# Reshaping a minibinder for a Variovorax DUF1579 protein

The target is a DUF1579 family protein from Variovorax.

Target sequence: MRTLAVAGLLSFLQFGAQAQPVLVGQWKSDAVRTIQFNKERARLDDKKLEFLSQLMGKMTVTFTEDLVAYDMPDGNMRFGGGQTHWFQGFKETHPYSQIGHTRNTVAVRSTTPVSGNDSITVYNFEDANTMWVYLGGADNGFPEEHLREYFIRMR

Starting binder sequence: MKKRRKLKPFQEYVLEQLKKAKSFTEIGLILVEALDILEEIIEEDDEFEEGEIEVYEIEYVQPSGYVITFEAEVKDGEIIQAVWRIRKEE

Backbone model:
């Protein structure tokens, strides 16, 4: 993801346009689109794909002009031969800063929920109501799994 | 808890991956991978005692205060139960 993030930032600088996608709003994880993409394009084994199919579609992300709020409900999952996995949900609100944009991307620096790390996320817009982020890449421990999570605007 | 051979490199690997995770989903994928690695370790290990349940566990406290736990119960060379939890402590 390092190269893509740099390329995205360079694209912001290169075009200098004021037009940008509207990030402000409420967004919901889109399980159908996410699983469809990753099944077709990512190099996931069956166990990881089964895991994603049970996790996606649950989280809500809300952007205001200066805050990002995450809402993930509690959950249980079964995969890989019936092992049970439980997680406590989370609700976290953090300030964010926009560090760049293009006509179809917005780069954001903020605190990552649960882990608490300061990181850069590039939101990629397919249209005004559909965006996606990379879940992993060369810098995140899964260099061969070009995973995306799609989000659809709820309002 | 009877034997923990070959667990330190496994635990260290998983902990290093968890430190690098940027999202909740990545944490889950790391734990799914941890199950695969543990299965391989157990398959290659012939030192288990028949009929005994061995417990393999990892705990990682995030800077955020969330605690990630992974527990696997192994009997007769097979994982019979695995649970991971992500919870917040105050």
């Amino acid at each position: 993801m390092r190269t893509l993030a740099v390329a995205g930032l360079l694209s912001f600088l290169q075009f200098g346009a004021q037009a940008q996608p509207v990030l402000v709003g409420q967004w919901k994880s889109d399980a159908v689109r996410t699983i469809q993409f990753n099944k077709e394009r990512a190099r996931l084994d069956d166990k990881k794909l089964e895991f994603l199919s049970q996790l996606m579609g649950k989280m809500t992300v809300t952007f205001t002009e200066d805050l990002v709020a995450y809402d993930m409900p509690d959950g249980n999952m079964r995969f890989g031969g019936g092992q049970t996995h439980w997680f406590q949900g989370f609700k976290e609100t953090h300030p964010y800063s926009q560090i760049g944009h293009t006509r179809n991307t917005v780069a954001v620096r903020s605190t990552t929920p649960v882990s608490g790390n300061d990181s850069i996320t590039v939101y990629n817009f397919e249209d005004a109501n559909t965006m996606w982020v990379y879940l992993g890449g060369a810098d995140n421990g899964f260099p061969e799994e070009h995973l995306r999570e799609y989000f659809i605007r709820m309002r | 808890m009877k034997k923990r051979r070959k667990l330190k490199p496994f635990q260290e690997y998983v902990l290093e991956q968890l430190k690098k995770a940027k999202s909740f989903t990545e944490i889950g994928l790391i734990l799914v991978e941890a199950l695969d690695i543990l299965e391989e370790i157990i398959e290659e290990d012939d030192e288990f005692e028949e009929g005994e349940i061995e417990v393999y566990e990892i705990e990682y406290v995030q800077p955020s205060g969330y605690v990630i736990t992974f527990e696997a119960e192994v009997k007769d060379g097979e994982i019979i139960q695995a649970v991971w939890r992500i919870r917040k402590e105050e």

All structures and effects on binding described here are computed predictions, not laboratory measurements.

## Trial 1: G28Q and W84H

In the starting binder, the first parent, G28 on helix 2 grazes target F51. W84, on strand 3, rests against target F51, M77 and H85. Replacing both leaves predicted binding essentially unchanged, so the parent stays.

H84 keeps hydrogen bonds to target H85 and the W86 backbone but loses F51 and M77, while Q28 reaches target F51, L55 and H85. The glutamine may make up for the smaller ring, though the pair cannot establish that.

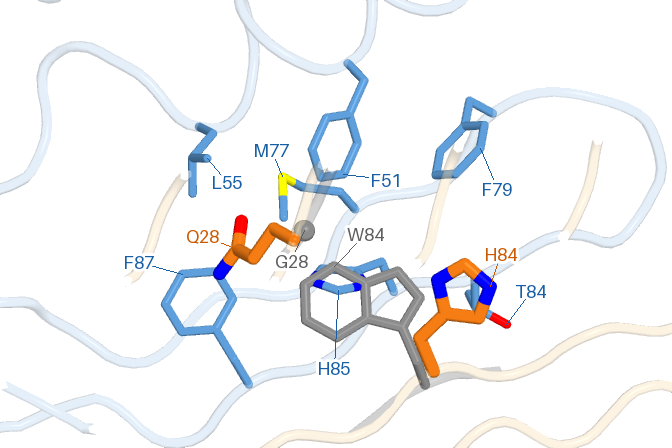
G28Q and W84H near target F51, L55, M77 and H85, with old side chains gray, new ones orange and target residues blue. In every panel, a dashed line is a polar contact in that particular model; the text goes by what most predictions agree on, which may be fewer bonds.

## Trial 2: V32L

Binder V32, on helix 2, touches target K47, K48, F51 and F79. Leucine here is predicted to improve binding, and this design becomes the parent.

L32 has the same partners, and binder F70 and A82 now also meet F79. The longer side chain probably fits better between the aromatic rings and the hydrocarbon stems of the lysines.

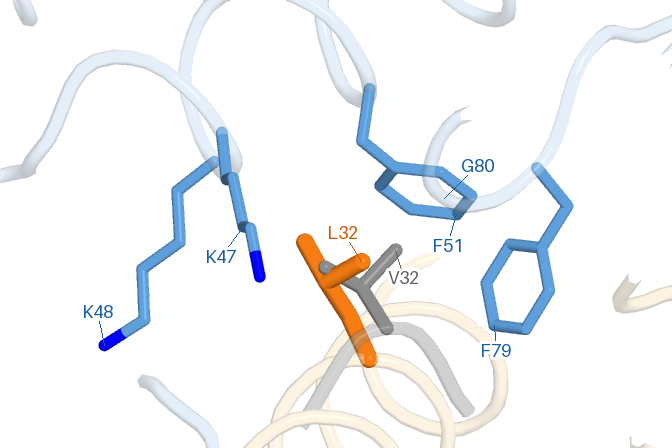
V32L among target K47, K48, F51 and F79.

## Trial 3: Q17L

Q17, on the binder's helix 1, only brushes target N140. With leucine, the design is level with the parent by the score and is set aside.

L17 is just as distant a neighbor of N140. A hydrophobic side chain presumably gains little where there is so little to bury.

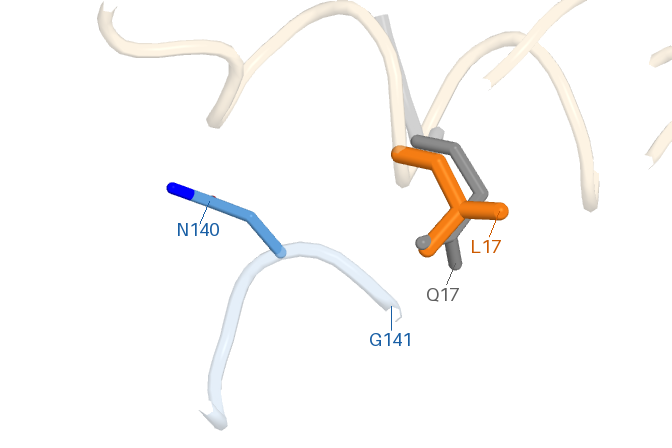
Q17L near target N140 and G141.

## Trial 4: Q17R and E26S

Binder Q17 is replaced again, together with E26 on helix 2, which lightly touches target L135 and G137. The pair is inferior by the score, and neither replacement is kept.

R17 skims target N140 and G141, and S26 hydrogen-bonds to N140. Elsewhere, binder F24 loses target V114, and binder E39 loses its salt bridge to target K47. These losses may outweigh the new bond, but neither replacement can be blamed individually.

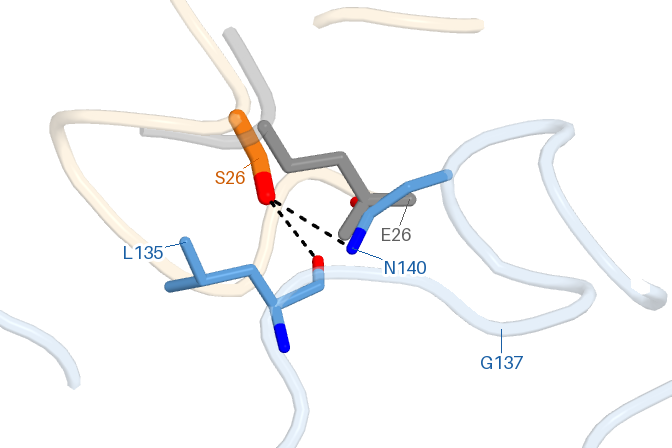
E26S beside target L135, G137 and N140.

## Trial 5: A82S

A82, on the binder's strand 3, lies against target F79. Serine is predicted to impair binding, so alanine remains.

S82 hydrogen-bonds to target H85 but gives up F79, and the F24 and E39 contacts lost in trial 4 disappear again. A small nonpolar group seems to suit this spot better than a hydroxyl.

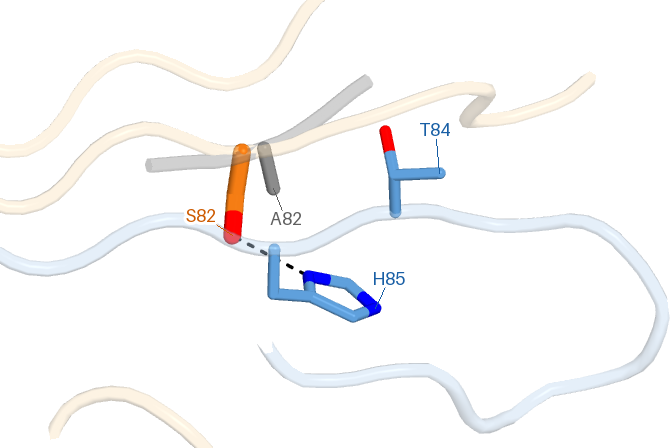
A82S near target T84 and H85, with the old binder superimposed on the new pose.

## Trial 6: L35Q

Binder L35, on helix 2, also leans on target F79. The glutamine variant is inferior by the score and is dropped.

Q35 makes only glancing contact with target Q83 and H85, and binder F70 loses F79 as well. A polar amide likely weakens the hydrophobic cluster around that ring.

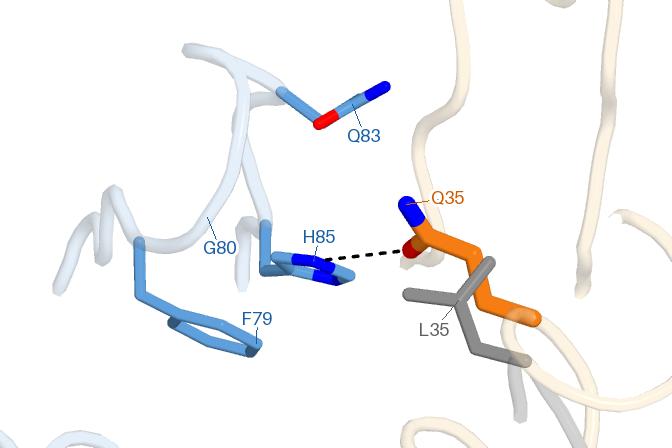
L35Q with target F79, G80, Q83 and H85.

## Trial 7: R87E

R87, on the binder's strand 3, has slight contact with target Q88. Reversing its charge is predicted to impair binding, and the parent stands.

E87 sits more firmly against Q88, yet binder E33 loses a salt bridge to target K48, and binder Y66 and F70 lose target F90 and F79, respectively. The local contacts do not explain the result.

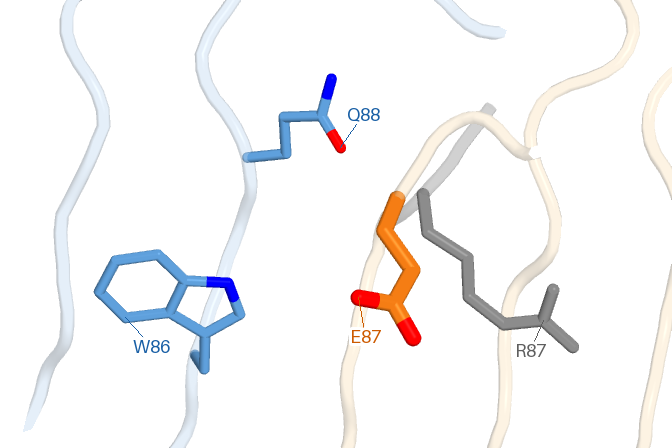
R87E beside target W86 and Q88.

## Trial 8: E39Q and A82L

Binder E39, on helix 2, forms a salt bridge with target K47, while binder A82 touches target F79. Together the replacements are far inferior by the score, and both are discarded.

Q39 has no stable partner on the target. L82 contacts F79 and H85, but binder F70 loses F79. The missing charge, crowding by leucine, or both could be responsible.

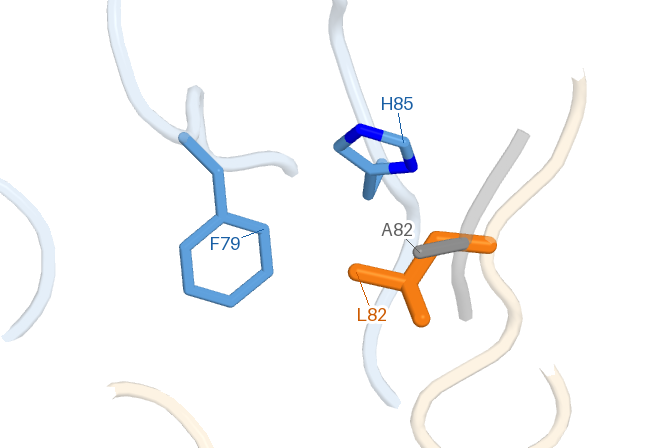
A82L against target F79 and H85, with the old binder superimposed on the new pose.

## Trial 9: G28L

Binder G28 lies just within reach of target F51 and F79. Leucine here is predicted to impair binding severely, so glycine stays.

L28 meets target F51 and L55, while binder F24 loses L55 and binder Y66 loses target F90. The added bulk probably crowds a tight interface. Glutamine was tolerated here in trial 1, perhaps because it is more flexible or because W84 shrank at the same time.

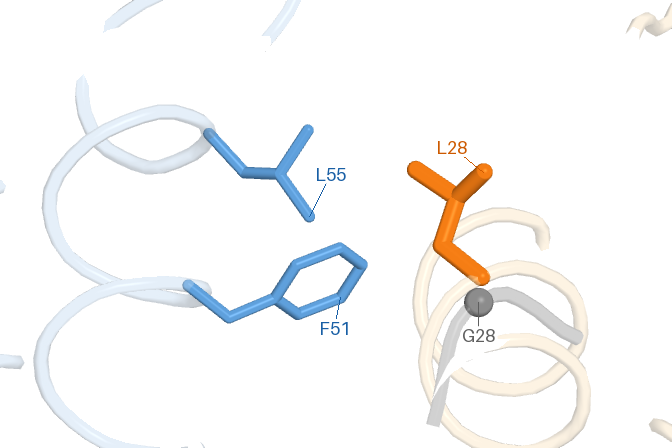
G28L against target F51 and L55.

## Trial 10: Q81D

Q81, on the binder's strand 3, touches target G82 and Q83 and hydrogen-bonds to the Q83 backbone. Aspartate is superior by the score, making this the new parent.

D81 keeps that backbone bond and adds contact and a hydrogen bond with target H85. A short carboxylate is a good partner for histidine, which plausibly accounts for the gain.

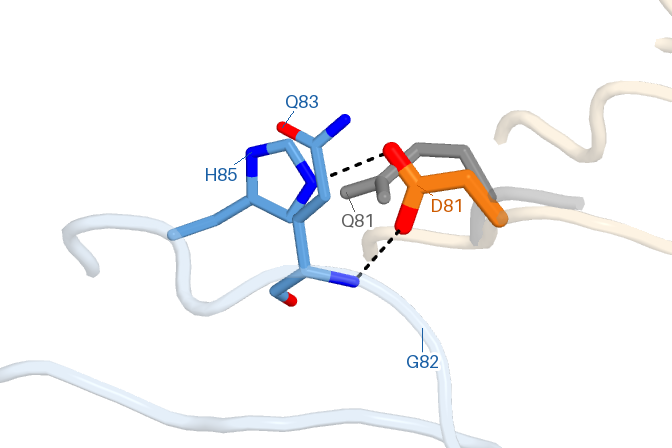
Q81D with target G82, Q83 and H85.

## Trial 11: Q62T and F70L

Binder Q62, on strand 1, rests against target S115, and binder F70, on strand 2, against target F79. The double replacement is predicted to improve binding, and both are carried forward.

T62 keeps S115, touches target V114 and hydrogen-bonds to its backbone, while L70 keeps F79. Binder F24 regains V114, and binder Y66 regains target F90. Threonine's hydroxyl and methyl groups look well matched to this loop, but the credit belongs to the pair.

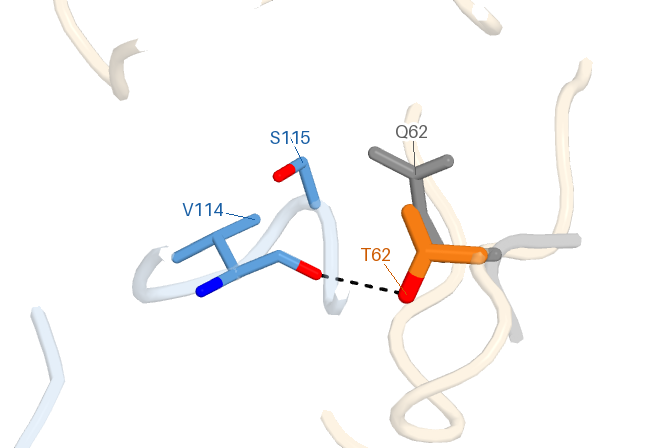
Q62T beside target V114 and S115.

## Trial 12: L31I

L31, on the binder's helix 2, contacts target F79. Its isomer isoleucine proves far inferior by the score and is not adopted.

I31 still touches F79, but binder F24 and I68 lose target V114, and binder L29 loses target F142. Branching close to the backbone suits helices less well and may shift this one, although the contacts alone hardly explain so large a drop.

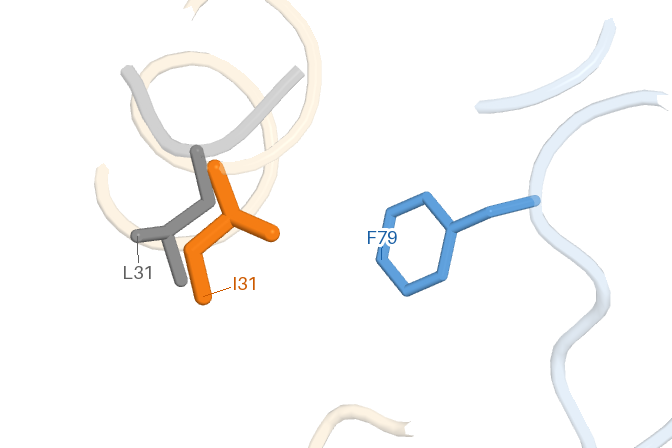
L31I next to target F79.

## Trial 13: Y66N and I68L

On the binder's strand 2, Y66 lies against target F90, E92 and V114 and hydrogen-bonds to E92, while I68 touches V114. Replacing both is predicted to impair binding sharply, so the parent is retained.

N66 makes only a hydrogen bond to the V114 backbone, L68 has no lasting target contact, and binder T62 no longer sits against V114. Uncovering this hydrophobic patch is the likely cost, though each replacement's share is unknown.

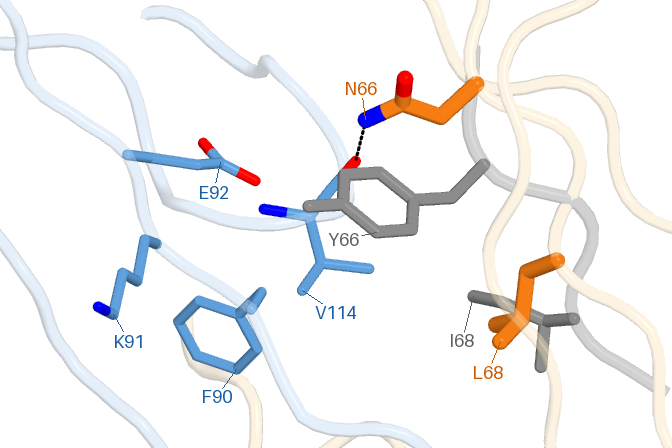
Y66N and I68L near target F90, E92 and V114.

## Trial 14: W84L

Binder W84 now spans target F51, M77, F79 and F87. Leucine makes no clear difference to predicted binding, and the parent is kept.

L84 retains only F79, while binder I86 gains F87, possibly compensating. As trial 1 also suggests, the large ring seems less essential than its reach implies.

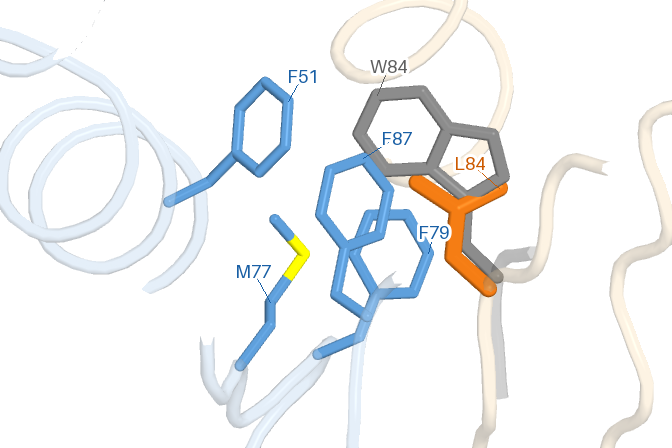
W84L among target F51, M77, F79 and F87.

## Trial 15: S23D

S23, in the binder loop before helix 2, hydrogen-bonds to the backbone of target L135. The aspartate variant ties with the parent by the score and is not kept.

D23 bonds to the backbone of target G136 instead, apparently an even exchange.

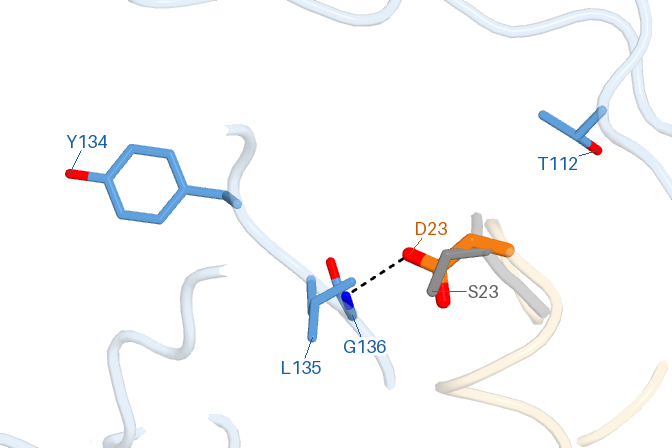
S23D near target L135 and G136.

## The resulting design

The best design comes from trial 11 and carries V32L, Q81D, Q62T and F70L. It is far superior to the start by the score, and its interface is predicted with confidence.

Final binder sequence: MKKRRKLKPFQEYVLEQLKKAKSFTEIGLILLEALDILEEIIEEDDEFEEGEIEVYEIEYVTPSGYVITLEAEVKDGEIIDAVWRIRKEE

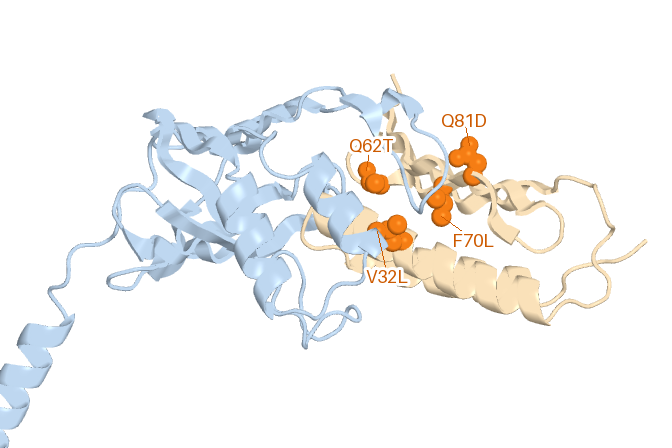
The final complex, with the target pale blue, the binder pale orange and the side chains that differ from the start as orange spheres.

## What this target wants from a binder

The predictions favor a hydrophobic face on binder helix 2. F24, T25 and L29 cover the target surface around F51, L55 and L135, while leucines at 31, 32 and 35, joined by L70, surround target F79. Binder positions 28 and 82 do best left small, as glycine and alanine.

At the target's V114 loop and nearby F90, the favored binder combines T62, aromatic Y66 and I68. Aspartate at binder position 81 suits target H85. Acidic D36 and E39 pair with target K47, though their individual value is untested. Binder positions 17, 23 and 84 tolerate some change.

The predictions argue against leucine at 28, isoleucine at 31, polar side chains at 35 or 82, glutamate at 87, and the combinations Q17R with E26S, E39Q with A82L, and Y66N with I68L. They favor new hydrogen bonds mainly where the surrounding hydrophobic contacts largely survive.